Side-chain changes in a nanobody against a Pseudomonadota histone acetyltransferase

Target, a histone acetyltransferase from Pseudomonadota, or possibly one domain of it: MSFDIRQDDLSSGQTRALLALHLDGMHANSPPGHVSALDLSGLQTPDVTVWSAWHDTRIAAIGALKMLPDGTAEIKSMRTHPLFLRQGASAAILERIIAEARRRGMQRLSLETGSGPAFEPALALYRRYGFTSGSAFSGYEKSEFNQFLHRDLTAPQASGSV

Starting binder, a 121-residue nanobody: QVQLQESGGGLVQAGGSLRLSCAASRSISSIARMNWYRQPPGMQRELVATIFQDGLLMYADSVKGRFTISRDRARNTVYLQMNSLKPEDTGVYYCNAVVLDEETGYNVQYWGQGTQVTVSS

Co-folded model of the target and the binder:
Amino acid sequence: MSFDIRQDDLSSGQTRALLALHLDGMHANSPPGHVSALDLSGLQTPDVTVWSAWHDTRIAAIGALKMLPDGTAEIKSMRTHPLFLRQGASAAILERIIAEARRRGMQRLSLETGSGPAFEPALALYRRYGFTSGSAFSGYEKSEFNQFLHRDLTAPQASGSV
Amino acid sequence: QVQLQESGGGLVQAGGSLRLSCAASRSISSIARMNWYRQPPGMQRELVATIFQDGLLMYADSVKGRFTISRDRARNTVYLQMNSLKPEDTGVYYCNAVVLDEETGYNVQYWGQGTQVTVSS
């Protein structure tokens, strides 16, 4: 199945409904106080770019890139619509996010996610795209619940790695 | 390859202002982003401000509202206007350019030699 990947301004009812589903899922599968997902207003800032994947007129997935003040970036708000699970929609969004982070000259792409069965499909996706476990970033504190994954976007031998 | 040359550093009293310049050896329109870093005495280099190819700006929290990054594409020059300077802004300021290597897909960084900024109390 092919998807039309669009930069999304969050004005569509379908995009907003999928964001609400994402927030509900994070709260349902995370201990109290362990949800760091962005709400609508948090996604509507200049440092955040949102994409949506569409099959015909139906939204299939969302995902976001948040630029950080240290020259790195964070993946946020990755969610696949239940009717489009396992059809490549989130992979297509992730590929677009990685390409854009590289185009923008970001040094690293990072994410914070949870533990447990609800998070395993996303972890498998990230690992397939070269993300590996690492330290906390961007003021996150390591807990028994959360995990941090990273992908370097600079060459291992780049002169600017200091 | 990109060569970068900083200028405009110096000694200034707290509360004063300086404007740094960074001249690039090639068109800054083709550079993914241009940055100012600083290295305070005895500390590691830290990112201060960024201007992206599309004109989006980002700043470290410690300088927001005081510093402004800008560019002049005709002169291939990036500027850092530093207002309301504090002694903790003292350090060597480096210009940095990040270029996407299309053949490898990796970002490559280029650095200037740095310019000293000293803010006296």
């Amino acid at each position: 199945m092919s998807f039309d990947i669009r930069q999304d301004d969050l004005s569509s009812g379908q995009t907003r409904a999928l964001l609400a589903l994402h927030l509900d899922g994070m709260h349902a599968n995370s201990p109290p106080g362990h949800v760091s997902a962005l709400d609508l207003s948090g996604l509507q800032t200049p440092d955040v770019t949102v994409w949506s994947a569409w099959h015909d007129t139906r939204i299939a997935a969302i995902g976001a890139l948040k630029m950080l003040p240290d020259g790195t970036a964070e993946i946020k708000s990755m969610r696949t619509h239940p009717l489009f699970l396992r059809q490549g929609a989130s992979a297509a969004i992730l590929e677009r996010i990685i390409a854009e982070a590289r185009r923008r000259g970001m040094q690293r792409l990072s994410l914070e996610t949870g533990s447990g069965p609800a998070f395993e499909p996303a972890l498998a996706l990230y690992r397939r795209y070269g993300f590996t476990s690492g330290s906390a970033f961007s003021g996150y504190e390591k807990s028994e619940f959360n995990q941090f994954l990273h992908r370097d976007l600079t060459a291992p031998q780049a002169s600017g790695s200091v | 390859q990109v060569q970068l040359q900083e200028s405009g550093g110096g000694l200034v009293q707290a509360g004063g202002s300086l404007r740094l310049s960074c001249a690039a050896s090639r068109s800054i329109s083709s550079i993914a982003r241009m940055n100012w870093y600083r290295q305070p005495p005895g500390m590691q280099r830290e990112l201060v401000a960024t201007i992206f190819q599309d004109g989006l700006l980002m700043y470290a929290d410690s300088v927001k509202g005081r510093f402004t990054i800008s560019r002049d594409r005709a002169r291939n020059t990036v500027y850092l206007q530093m207002n309301s300077l504090k002694p903790e802004d003292t350090g060597v300021y480096y210009c940095n350019a990040v270029v996407l290597d299309e053949e490898t897909g990796y970002n490559v960084q280029y650095w200037g030699q740095g310019t000293q900024v000293t803010v006296s109390s």

The site centred on the target's helical Arg102 to Arg104 and the following loop, Gly105 to Gln107. The nanobody's CDR3 lay against this region and the target loop around Leu153, while Arg33 of CDR1 hydrogen-bonded to the backbone of target Gly105. In CDR2, Phe52, Leu56 and Met58 gathered around the target's strand residue Met67. Residues are numbered sequentially along each chain, not by an antibody scheme.

All structures and binding effects described here were computed, and none was measured. Each variant was made from the best design at that point, called the parent sequence, and compared with it.

N107L/Q109N, both in CDR3, was predicted to strengthen binding greatly. Binder Asn107 had hydrogen-bonded to the backbone of target Arg102 and Met106. Leucine traded those bonds for packing against both residues and against target Leu153 and Thr154, while its backbone kept the bond to Leu153 and added another to Ala155. Binder Gln109 had only grazed the target, whereas the shorter asparagine hydrogen-bonded to target Gln107, which lost its bond to framework Tyr37. Better nonpolar packing and a better-placed amide may both have contributed. This variant became the parent sequence.

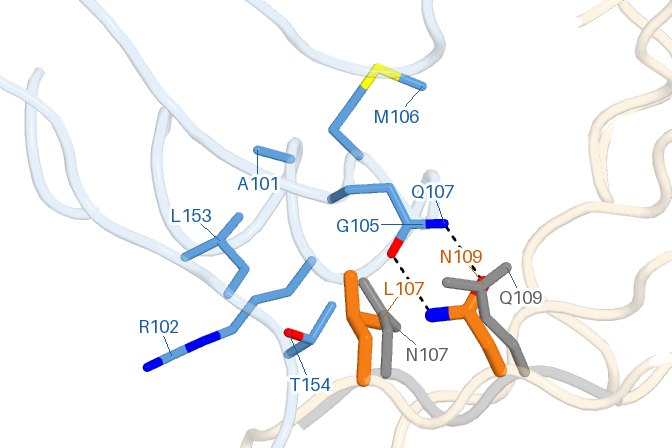
N107L/Q109N beside target Arg102, Met106, Gln107 and Leu153, with old side chains in gray, new ones in orange and target residues in blue. In every panel, a dashed line is a polar contact in that particular model; only those that persist from model to model count as bonds in the text.

With F52Y/L100F, the modelled interface deteriorated sharply, and the parent sequence was kept. Phe52 in CDR2 had touched target Met67, Arg104 and Met106, but tyrosine retained only the methionines. In CDR3, Phe100 met target Arg102 as leucine had. A hydroxyl may sit poorly among methionines, though the added bulk at position 100 could also have been responsible.

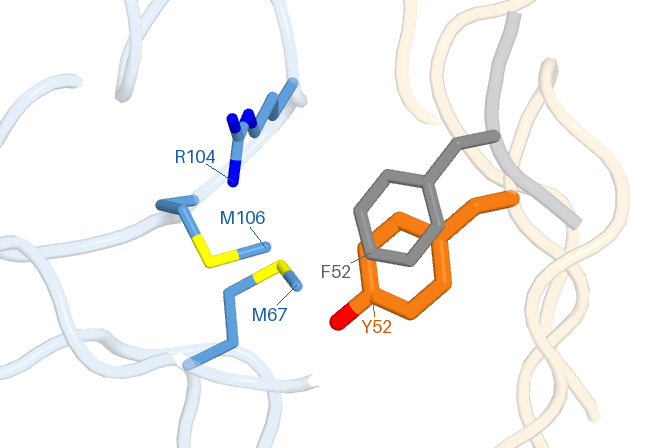
F52Y with target Met67, Arg104 and Met106.

V98I/N109Y was expected to hurt badly and was set aside. In the parent's CDR3, Val98 rested against target Gly105 and Asn109 bonded to target Gln107. The variant could not be placed reliably on the target, so its contacts were unknown. Both changes added bulk beside the same target loop, which made crowding a plausible cause, along with removal of the bonding amide.

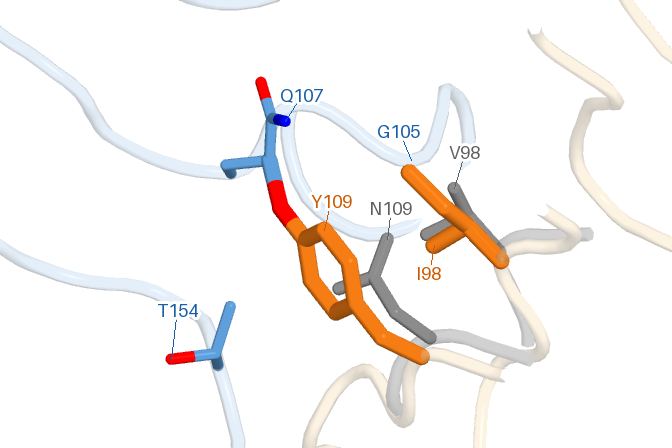
V98I/N109Y near target Gly105, Gln107 and Thr154.

L100E/L107F was predicted to weaken binding severely and was not retained. Binder Leu100 had leaned on target Arg102, and binder Leu107 had fitted between that region and target Leu153. No dependable binding geometry emerged for the variant. A rigid ring may have been too large for position 107, or glutamate may have been a poor substitute for a nonpolar contact despite the nearby arginines.

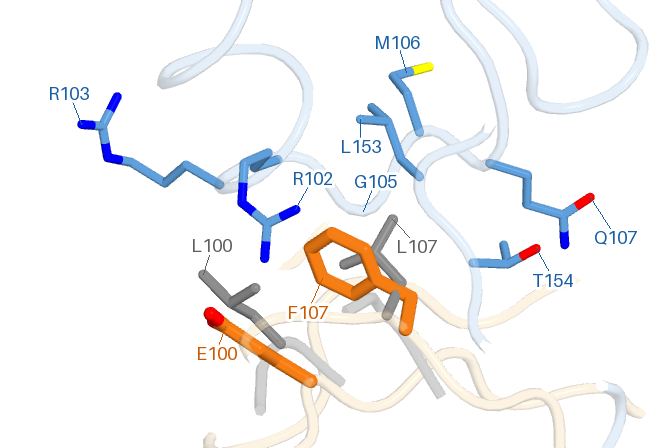
L100E/L107F among target Arg102, Arg103, Met106 and Leu153.

Q53L/G105Y was expected to hurt, leaving the parent sequence in place. Neither glutamine nor leucine at CDR2 position 53 engaged the target consistently. At CDR3 position 105, tyrosine preserved glycine's backbone hydrogen bond to target Arg102 and added packing against it. The contacts did not explain the decline.

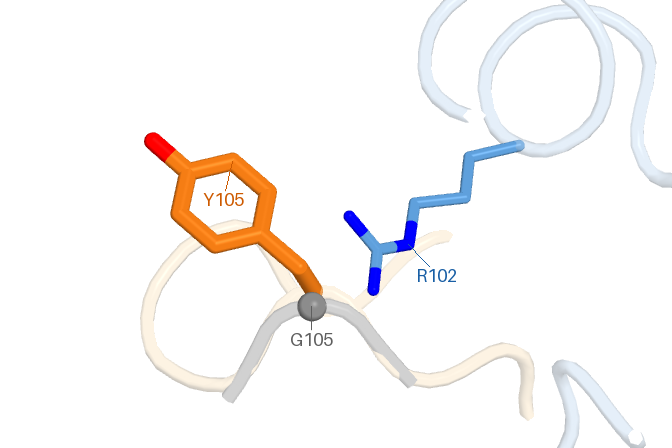
G105Y beside target Arg102.

The modelled interface deteriorated with G105E/Y106V, which was not adopted. Binder Glu105 kept the backbone bond to target Arg102 and added a salt bridge with it. Next door, binder Tyr106 had spread across target Thr154, Ala155 and Pro156, while valine reached only Ala155. Losing the ring's broad coverage probably outweighed anything the charge pair offered.

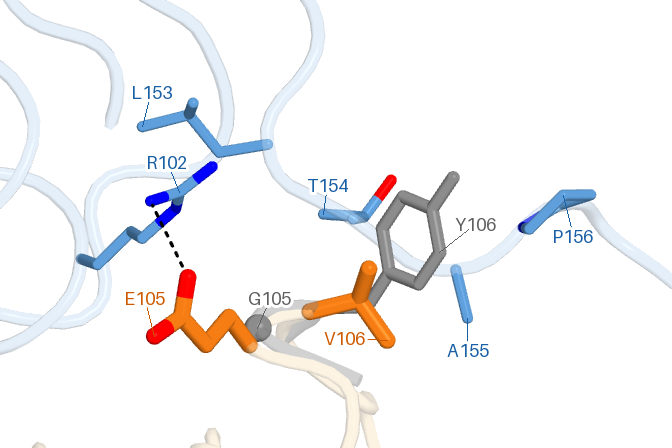
G105E/Y106V with target Arg102 and Leu153 through Pro156.

L100Y/L107W was predicted to weaken binding greatly and was discarded. Both binder leucines had touched target Arg102, with Leu107 also tucked against target Met106 and Leu153. With large rings in their place, the complex could not be modelled with confidence. As with phenylalanine, limited room at position 107 was a plausible cause, but position 100 had again changed too.

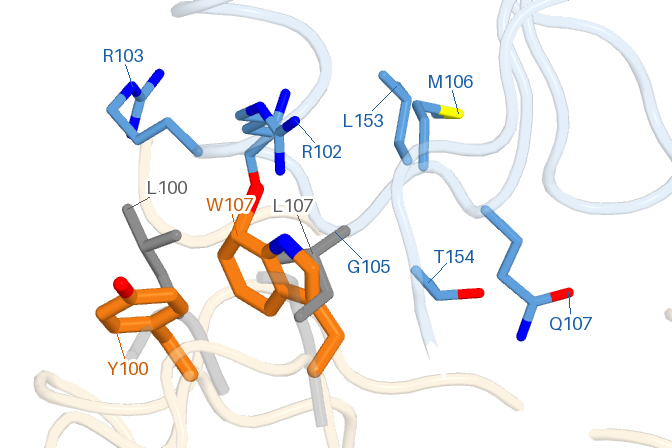
L100Y/L107W near target Arg102, Arg103, Met106 and Leu153.

G105E/L107V was predicted to strengthen binding and became the parent sequence. Binder Glu105 again formed the salt bridge with target Arg102 and also lay against it, this time with binder Tyr106 intact. Valine at position 107 kept most of leucine's contacts, including the backbone bond to target Leu153, but gave up target Met106 and the bond to Ala155. In CDR1, Ala32 gained contact with target Arg104, while Arg33 lost a bond to the backbone of target Gly71. The salt bridge was a plausible source of the gain, although its effect could not be separated from that of valine.

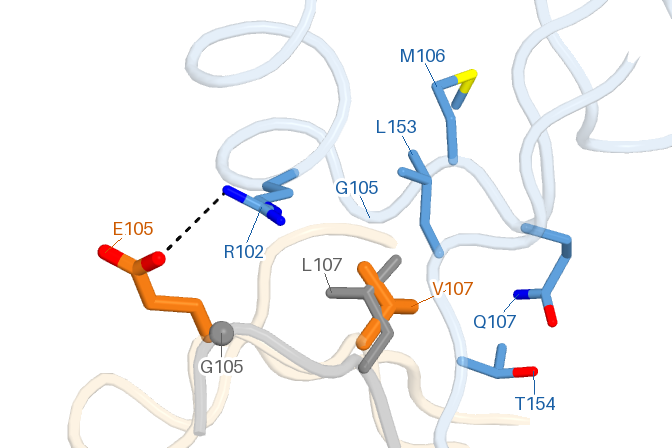
G105E/L107V with target Arg102, Gly105, Met106 and Leu153.

Y106L/V107N was expected to hurt substantially, and the parent sequence stood. Binder Leu106 touched target Leu153 through Ala155 but missed Pro156, which tyrosine had reached. Binder Asn107 regained its bonds to the backbone of target Arg102 and Met106 but lacked valine's packing against Arg102 and Leu153. The added hydrogen bonds apparently did not make up for the lost nonpolar coverage, perhaps because burying an amide costs it its bonds to water.

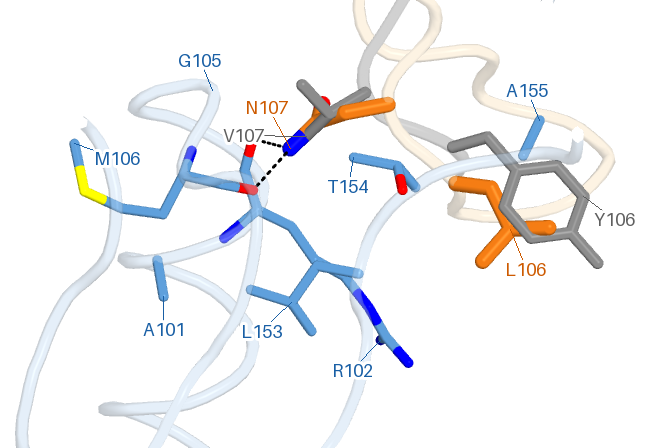
Y106L/V107N with target Arg102, Met106 and Leu153 through Ala155.

The modelled interface improved with D54T/V98S, and both changes passed into the parent sequence. Binder Ser98 kept valine's contact with target Gly105 and added a hydrogen bond to target Gln107. Binder Met58 also reached target Pro69, and binder Leu100 reached target Arg103. A small hydroxyl seemed well suited to the nearby glutamine. Neither residue at CDR2 position 54 made lasting contact, though removing its charge could have contributed indirectly.

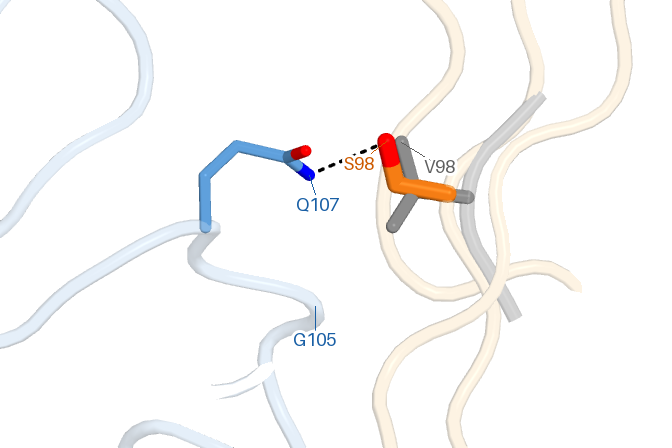
V98S beside target Gly105 and Gln107.

Y59R/V107L was predicted to weaken binding markedly and was dropped. Tyr59 in CDR2 had brushed target Pro69, whereas arginine found no consistent partner, and neighbouring Met58 lost target Leu68 and Pro69. Binder Leu107 regained the backbone bond to target Ala155 but lost contact with target Arg102. Since leucine had served well earlier, a disturbance of CDR2 seemed the likelier cause, though leucine might have suited this parent less well.

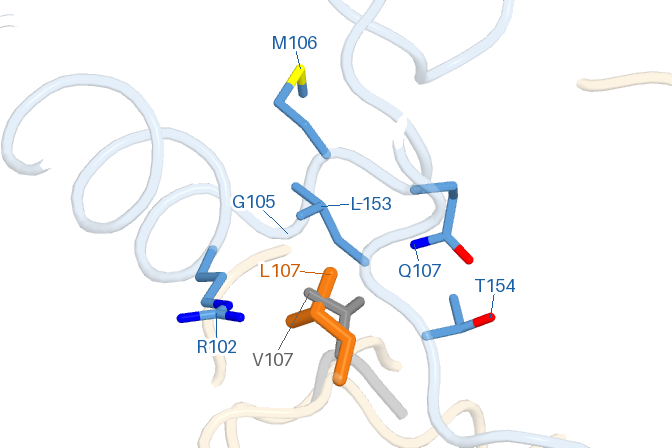
V107L among target Arg102, Met106, Leu153 and Thr154.

R33K/S98D was expected to hurt severely and was not kept. Binder Arg33 had bonded to the backbone of target Gly105, and binder Ser98 to target Gln107, but the variant gave no trustworthy model of the complex. Lysine keeps arginine's charge without its reach or its flat array of hydrogen-bond donors, and aspartate may have put a charge where only a neutral group was tolerated.

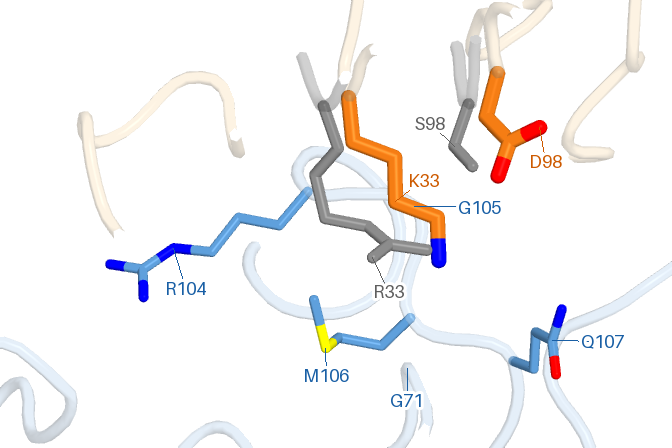
R33K/S98D near target Gly71 and Arg104 through Gln107.

With R33N/L100Y, the modelled interface deteriorated greatly, so the parent sequence remained. The nanobody settled in a different orientation. Binder Asn33 lacked the bond to target Gly105 and only skimmed target Arg102 and Arg151, while binder position 100 moved from target Arg102 and Arg103 to Arg127 and Arg128. Losing the arginine may have released an anchor, although the tyrosine could also have driven the shift.

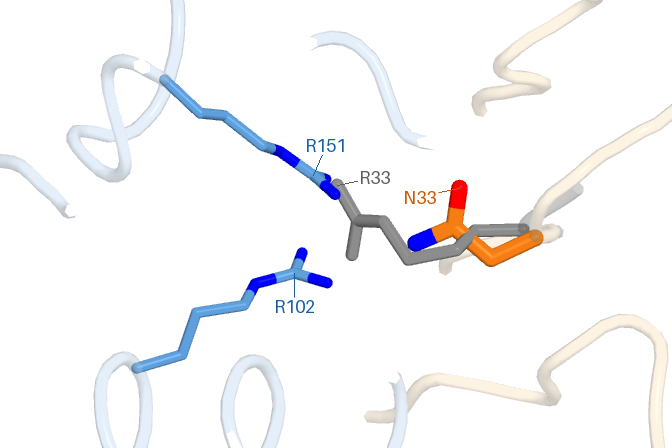
R33N with target Arg102 and Arg151, the old binder laid onto the new pose.

L56V/M58Y, both in CDR2, was predicted to weaken binding sharply and was set aside. Binder Leu56 had reached target Pro46, but the shorter valine held no regular contact. Binder Tyr58 kept target Leu68 and Pro69 while losing Met67. This patch appeared to favour longer or more flexible aliphatic side chains, though the two effects could not be separated.

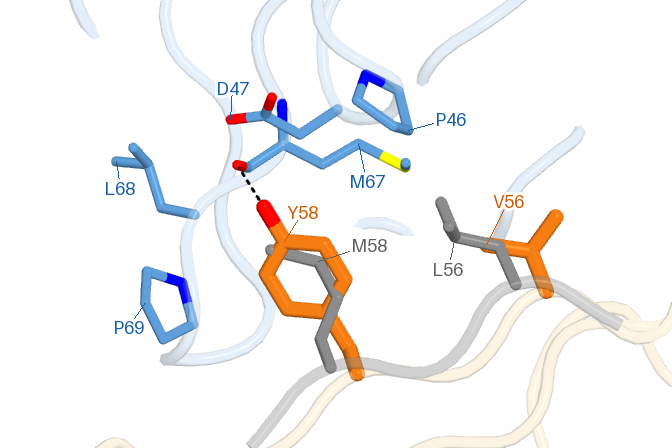
L56V/M58Y with target Pro46 and Met67 through Pro69.

R33Y/Y59G was expected to hurt greatly and was not adopted. The nanobody again sat differently, with binder Tyr33 bonding to target Arg151 and the backbone of target Tyr129 instead of Gly105. Glycine at binder position 59 lost the light touch on target Pro69 and may have loosened CDR2. The shift again suggested that Arg33 helped set the orientation.

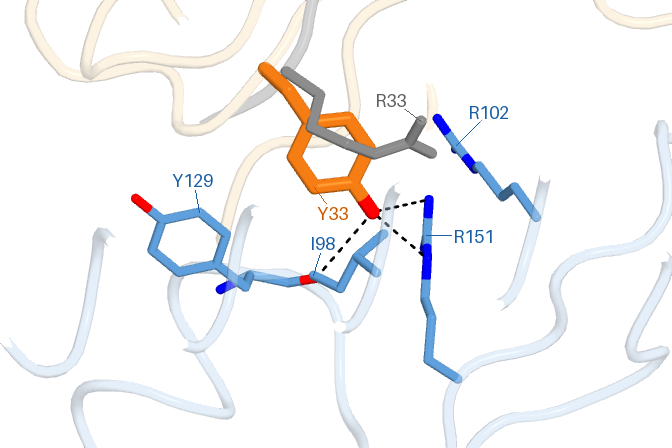
R33Y with target Ile98, Arg102, Tyr129 and Arg151, the old binder laid onto the new pose.

The best design overall carried D54T/V98S/G105E/N107V/Q109N. Its interface was modelled with confidence, and it was predicted to bind far better than the starting nanobody.

Final binder: QVQLQESGGGLVQAGGSLRLSCAASRSISSIARMNWYRQPPGMQRELVATIFQTGLLMYADSVKGRFTISRDRARNTVYLQMNSLKPEDTGVYYCNASVLDEETEYVVNYWGQGTQVTVSS

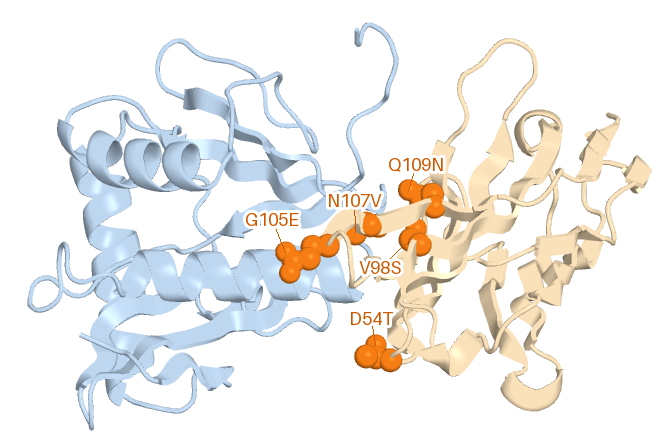
The whole final complex, with the target in pale blue, the binder in pale orange and the side chains that differ from the start as orange spheres.

For this target, the predictions favoured a CDR3 bridging the Arg102 region and the Leu153 loop. At binder position 107, that meant a modest aliphatic side chain, valine or in an earlier parent leucine, with its backbone bonded to target Leu153. Beside it, binder Tyr106 covered target Thr154 to Pro156, and binder Glu105 paired with target Arg102. Small, neutral polar residues, Ser98 and Asn109 of the binder, suited target Gln107, while binder Leu100 lay against target Arg102 and Arg103. Outside CDR3, the predictions favoured keeping Arg33 on the backbone of target Gly105, and the nonpolar Phe52, Leu56 and Met58 over the target patch of Pro46, Met67 to Pro69 and Met106.

The predictions disfavoured variants that replaced binder Arg33, Tyr59 or Tyr106, shortened Leu56, added a hydroxyl to Phe52, put bulk or charge at position 98 or 100, or placed rings at 58, 105, 107 or 109. Every change was tested with a partner, so these preferences for single positions remained inferences.